Biochemist: What surface does this nanobody cover on its target, an ABM domain-containing protein? Both chains are numbered sequentially, so the nanobody follows no antibody numbering scheme.

Target: MIARIWKGRTKPEHFEEYSQFMRDRAIPDYKSTEGFVKLTFLRRRDEDFAYFELITFWQNMEVIKNFAGDDHDKAKYYPEDKKYLIDFPKEVRHFEVFANERLD

Starting nanobody: QLQLVESGGGLVQPGGSLRLSCEASGFTVSSNDMWWYRQAPGKQRELVAFIGIGGGISYADSVKGRFTISRDNAKNTVYLQMNSLRPEDTAIYYCVTAELRGSDFVEYWGKGTPVTVSS

Predicted complex (target, then binder):
């Protein structure tokens, strides 16, 4: 199982609106993609920025290549991201999940 | 010279159907995320449908079950089949893609094709 991690930021006033955009648009798109396993989307805010860390989990690198194309380390964006994001990181990082534990 | 050209819009009665086409040039539709957006008069643009590089498909709740997005790689074209059309579907429909160029995010929008659903 592979984790794909994207980090981004918005103005603080977009904290809730960008979260809602991801719930309404981005999350359904991930859930419809073959080889997607799960996601964990994280946020925090201070007086300067709202910060987002989007962790998606995939069966293997092959399904990530199918999802992201040949240049699979390149970040993918929606047209709406231009309304919210202050910058556009070029790349995402992929990590092998070597432990995945739950509390009972 | 990235270009997107929409066609297939027009006037249709409620309950009718239309098929929108988006022909791309300067890039391949199979190698890019593609979207349909629409904008009604006096309203913000809204997402209608998405088709991803990996074949993931999603729809706005307001069109789910009525609209179908697809692509034909040989014709470098994305389609939006619109069935059971309603007056609230009246809008200009845009085909959209986007890419990173260096550190800049660039959107490519077609000119739009108008759809009017009216008695």

Structural biologist: It covers helices and loops where the target's Y77, Y78, P79 and F88 offer rings to pack against, among charged residues such as R25, D29, K76 and K82. The structures and all effects on binding are model predictions, with no assay behind them.

Biochemist: What does L100E do in the nanobody's CDR3?

Structural biologist: It is predicted to weaken binding greatly. Leucine lies against the target's K74, Y77, F88 and K90, whereas the glutamate mutant cannot be placed reliably. A charge is probably costly among those rings and lysine stems. The starting design remains the running best, the base for each new mutant.

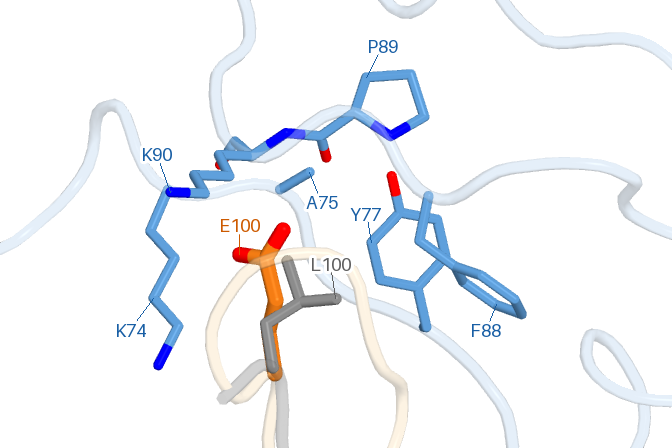
L100E beside target Y77, F88 and K90, with the old side chain gray, the new one orange and target residues blue. Each close-up shows one of several predicted models, with close polar atoms joined by dashes; the description keeps to bonds found in a majority of the models.

Biochemist: And S58R, in CDR2?

Structural biologist: Predicted affinity increases. Serine hydrogen-bonds to the target's D29; arginine forms a salt bridge with it and hydrogen-bonds to neighboring S32. The charge pairing plausibly outweighs the contacts that the nanobody's F50 and I57 lose with those same residues. S58R is carried forward.

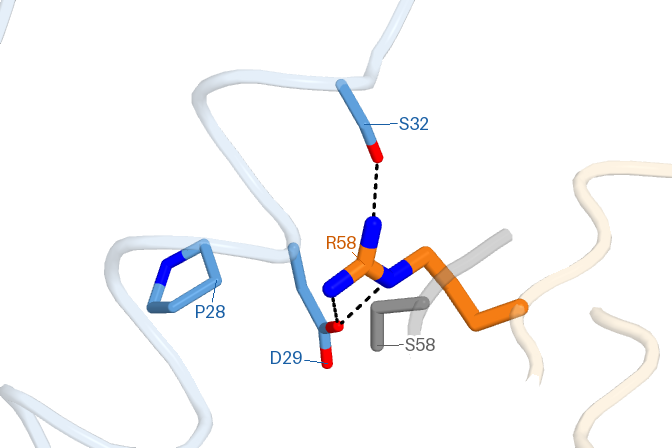
S58R with target P28, D29 and S32.

Biochemist: What about G56H, in the same loop?

Structural biologist: The predicted effect is positive, and it joins the running best. Glycine makes no lasting contact, while histidine rests against the target's S32 and hydrogen-bonds to it. A polar ring seems well suited to this hydroxyl-bearing patch.

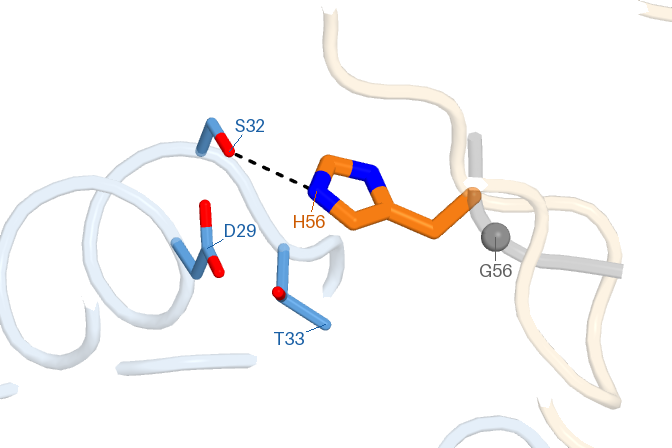
G56H near target D29, S32 and T33.

Biochemist: How do S103G and F105L fare together in CDR3?

Structural biologist: They are expected to enhance affinity, and both are kept. Position 103 only grazes the target's F88 either way. At 105, leucine retains phenylalanine's contacts with target Y77, K82 and F88, trading Y78 and P79 for D81. The nanobody's V96 and A98 now meet P79, and its D104 forms a salt bridge with K82. The loop may settle better, though this pair alone cannot show which mutation is responsible.

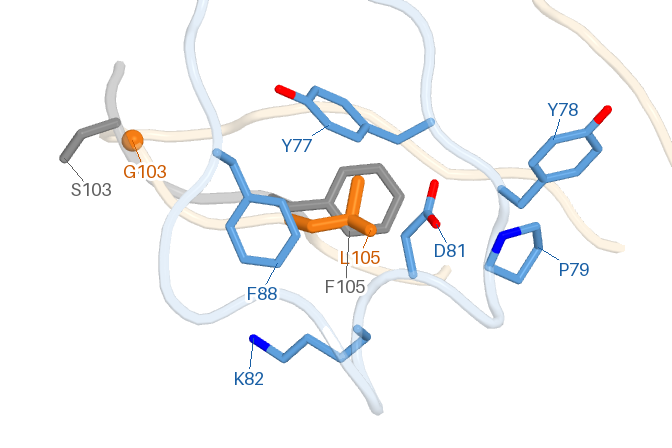
F105L and S103G with target Y77, D81, K82 and F88.

Biochemist: What happens with A98I, also in CDR3?

Structural biologist: Predicted binding is essentially unchanged. Alanine touches only the target's P79, and isoleucine adds Y77 and Y78. The larger side chain fits, but its extra contacts bring no evident benefit, so alanine stays.

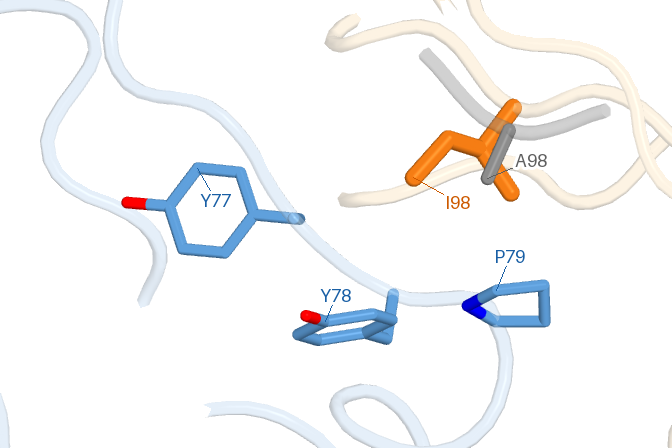
A98I against target Y77, Y78 and P79.

Biochemist: And shortening a side chain with L100V?

Structural biologist: The predicted effect is about neutral. Valine reaches the same target residues as leucine, Y77, F88 and K90, suggesting that either aliphatic group can cover this patch. The running best keeps leucine.

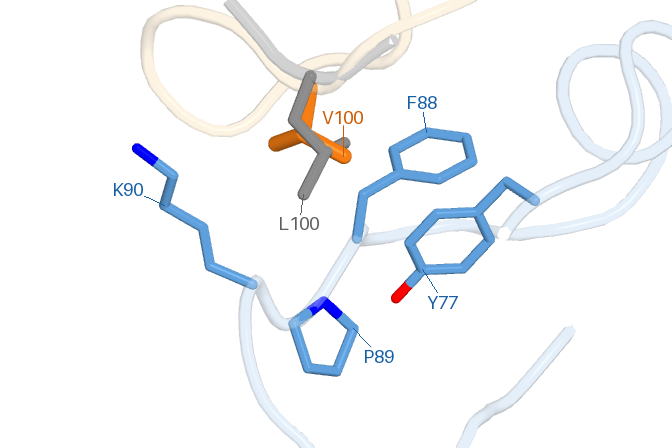
L100V beside target Y77, F88 and K90.

Biochemist: Suppose W35Y in CDR1 is combined with G54S in CDR2?

Structural biologist: Predicted affinity decreases. Tyrosine preserves tryptophan's contacts with the target's Y78 and P79 and adds R25. Serine keeps the backbone hydrogen bond to target N66 and also leans against that residue. These contacts don't explain the loss, and neither mutation can be singled out.

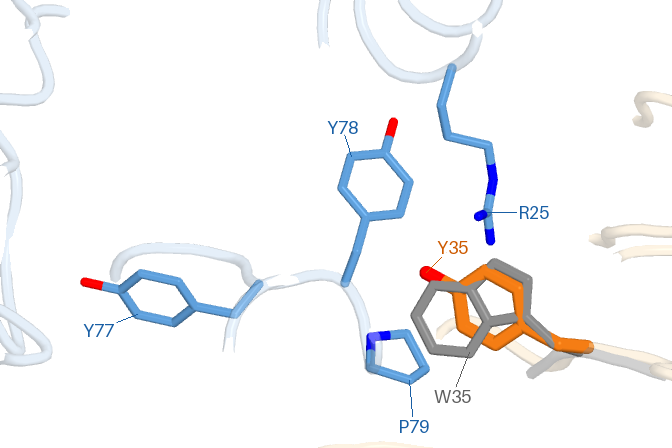
W35Y with target R25, Y78 and P79.

Biochemist: What if L105F restores the original phenylalanine?

Structural biologist: That is predicted to weaken binding. The ring still meets the target's Y77, K82 and F88, but lacks leucine's D81 contact and backbone hydrogen bond to K82. The nanobody's D104 also loses its salt bridge. Because G103 stays in place, this mutant isolates position 105 and supports leucine as a contributor to the earlier gain.

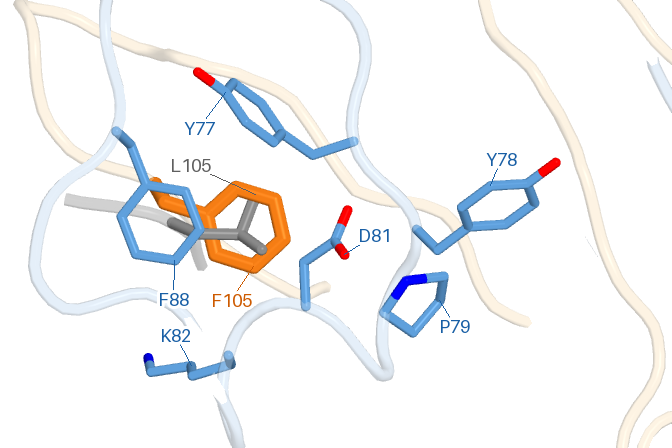
L105F among target Y77, D81, K82 and F88.

Biochemist: How about W35L with R58Q?

Structural biologist: Predicted binding is sharply reduced. Leucine keeps the target's P79 but loses Y78. Glutamine still lies along target P28 and D29, without arginine's salt bridge to D29 or its hydrogen bond to the P28 backbone. Losing aromatic surface and losing charge could both matter, in unknown shares.

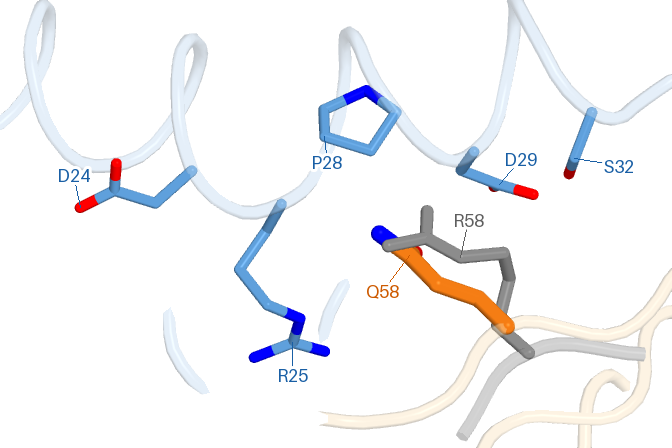
R58Q near target P28, D29 and S32.

Biochemist: What does G54Q do alone?

Structural biologist: Its predicted effect is negative. Glycine's backbone hydrogen-bonds to the backbone of the target's N66; glutamine touches N66 but loses that bond. Glycine's small size and flexibility may let the two main chains approach most comfortably.

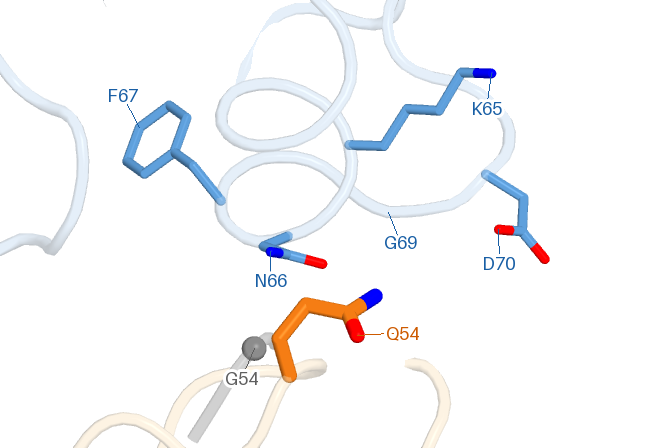
G54Q beside target K65, N66 and F67.

Biochemist: And exchanging one ring for another with H56Y?

Structural biologist: It is expected to reduce affinity. In the running best, histidine now sits against the target's T33 and hydrogen-bonds to it. Tyrosine keeps the contact but loses the bond, reaching target F67 and hydrogen-bonding to K76 instead. The new interactions apparently don't compensate for histidine's fit.

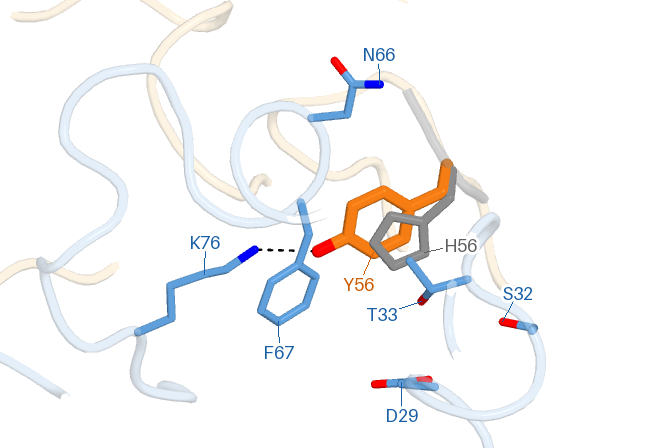
H56Y with target T33, F67 and K76.

Biochemist: What comes of pairing L100Q and L105M?

Structural biologist: The pair is predicted to weaken binding. Glutamine swaps leucine's packing against the target's F88 for a hydrogen bond to its backbone, while methionine trades target D81 for P79. Added polarity at 100 or flexibility at 105 could be the cost, but the two aren't separated here.

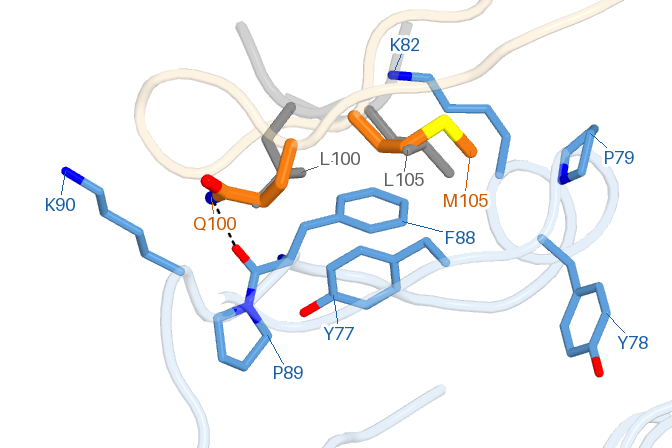
L105M and L100Q around target Y77, P79, F88 and K90.

Biochemist: Does G103Y alter anything?

Structural biologist: Predicted affinity stays about level. Glycine just brushes the target's F88, and tyrosine rests on its K90. This position seems peripheral enough to accept a large ring without profiting from it, and glycine is retained.

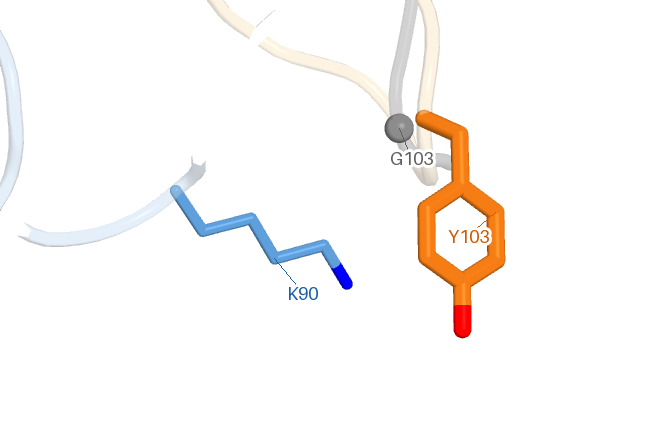
G103Y next to target K90.

Biochemist: What about L105H?

Structural biologist: The predicted effect is strongly negative. Histidine gains a hydrogen bond to the backbone of the target's Y78, but gives up leucine's D81 contact and backbone bond to K82. The nanobody's D104 loses its salt bridge, and its A98 and E107 come away from target P79. A polar ring here probably unsettles much of the loop.

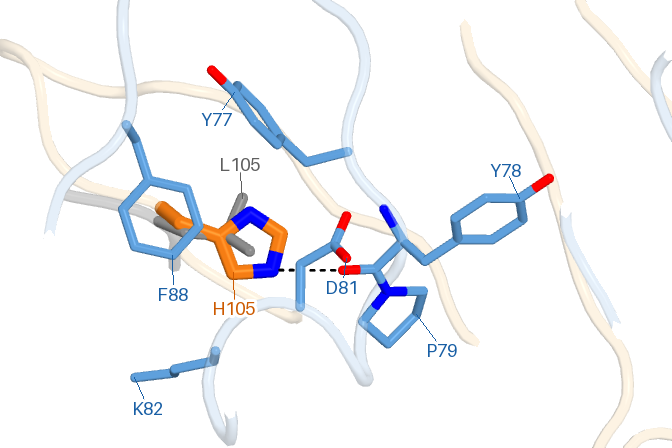
L105H among target Y78, P79, D81 and K82.

Biochemist: And leucine's isomer, in L105I?

Structural biologist: Predicted binding is reduced. Isoleucine makes the same direct contacts, so those offer no explanation. Elsewhere, the nanobody's V96 loses target P79 while its I53 gains target G69. Branching closer to the backbone might shift the loop, but that is conjecture.

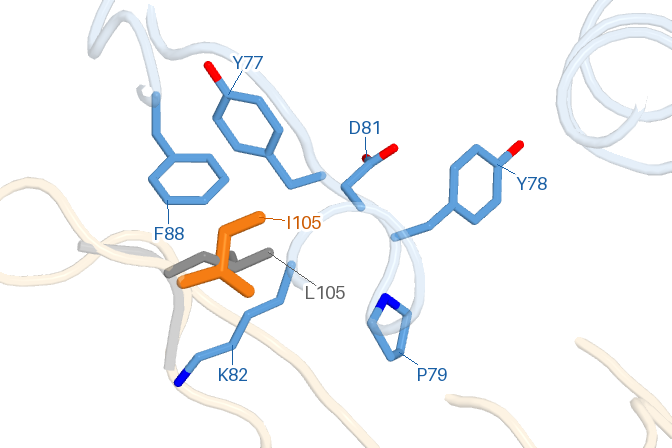
L105I with target Y77, D81, K82 and F88.

Biochemist: How does D33Y fare in CDR1?

Structural biologist: Predicted affinity decreases. Aspartate forms a salt bridge with the target's K76. Tyrosine lies against K76 and F67 and hydrogen-bonds to the F67 backbone, but carries no charge. Pairing with that lysine appears to be worth more than the added surface.

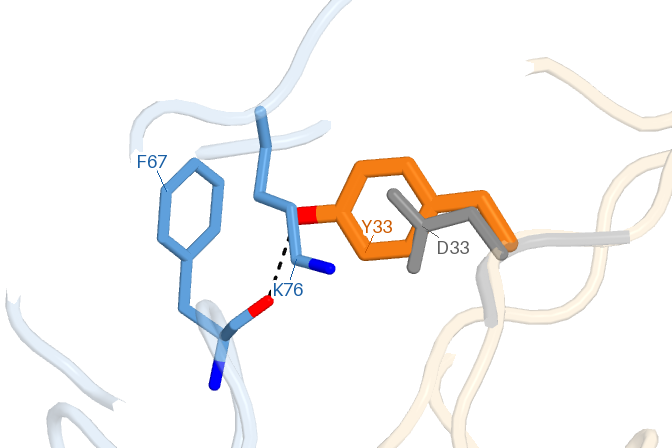
D33Y beside target F67 and K76.

Biochemist: What happens when W35Y comes with R58G?

Structural biologist: That mutant is expected to reduce affinity. Tyrosine covers the target's Y78 and P79 as tryptophan does, while glycine gives up all of arginine's hold on target P28 and D29. The missing salt bridge is a plausible cause, though W35Y may contribute too.

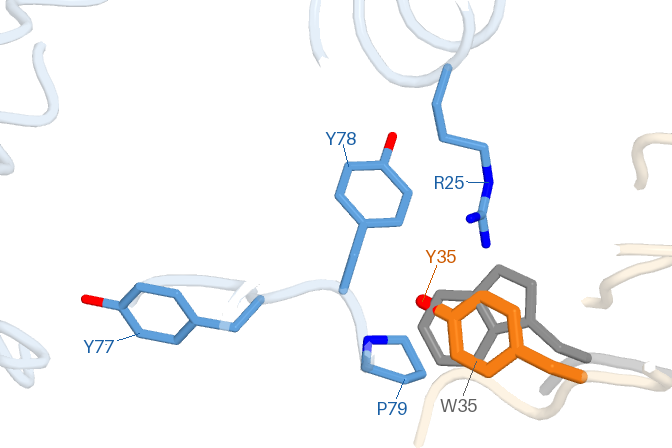
W35Y against target Y78 and P79.

Biochemist: And H56L together with R58I?

Structural biologist: The predicted effect is negative. Leucine still touches the target's T33 and isoleucine its D29, but both hydrogen bonds, the salt bridge and the P28 contact disappear. Nonpolar side chains seem a poorer match for this polar surface, although the effect can't be assigned to either one.

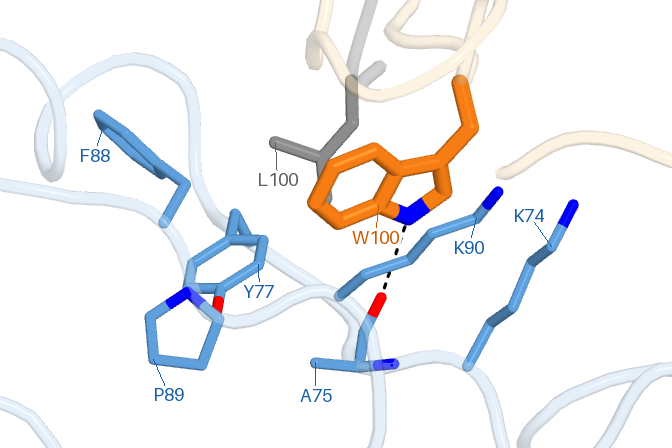
L100W beside target Y77, F88 and K90.

Biochemist: Which design comes out best overall?

Structural biologist: The one carrying G56H, S58R, S103G and F105L, whose predicted binding is greatly improved over the start, with a confidently modelled interface.

Final nanobody: QLQLVESGGGLVQPGGSLRLSCEASGFTVSSNDMWWYRQAPGKQRELVAFIGIGGHIRYADSVKGRFTISRDNAKNTVYLQMNSLRPEDTAIYYCVTAELRGGDLVEYWGKGTPVTVSS

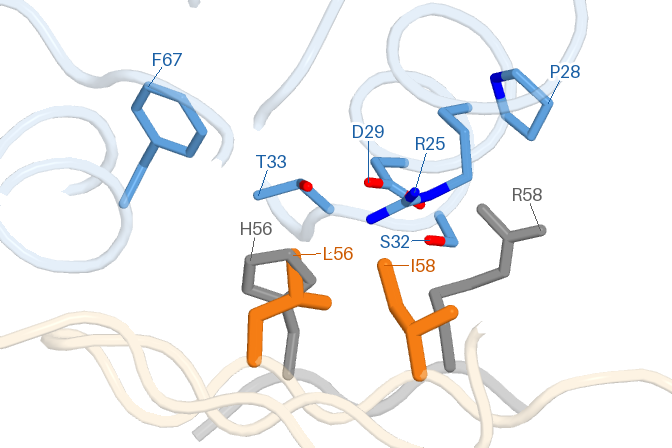
R58I and H56L near target P28, D29 and T33.



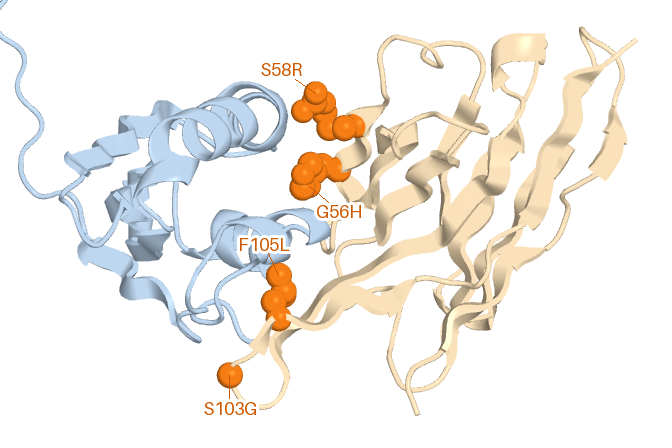
The whole final complex, with the target pale blue, the nanobody pale orange and side chains that differ from the start as orange spheres.

Biochemist: So what does this target want from a binder?

Structural biologist: The predictions favor medium-sized aliphatic side chains against the target's Y77 and F88: leucine or valine at nanobody position 100, and specifically leucine at 105. Avoid charge at 100 and rings at either site. The L100W mutation, for example, is predicted to weaken binding relative to the running best; tryptophan keeps target F88 and K90 but loses Y77, perhaps because it is too bulky.

Around that patch, the predictions favor complementary charges, with the nanobody's D33, R58 and D104 facing the target's K76, D29 and K82, respectively. They also favor histidine at 56 beside target T33 and glycine at 54 against the backbone of target N66. Tryptophan at 35 is worth keeping over target Y78 and P79, though that evidence comes only from double mutants. Extra bulk at 98 or 103 brings no clear predicted gain, and trading a salt bridge or a well-placed hydrogen bond for more contact surface is disfavored.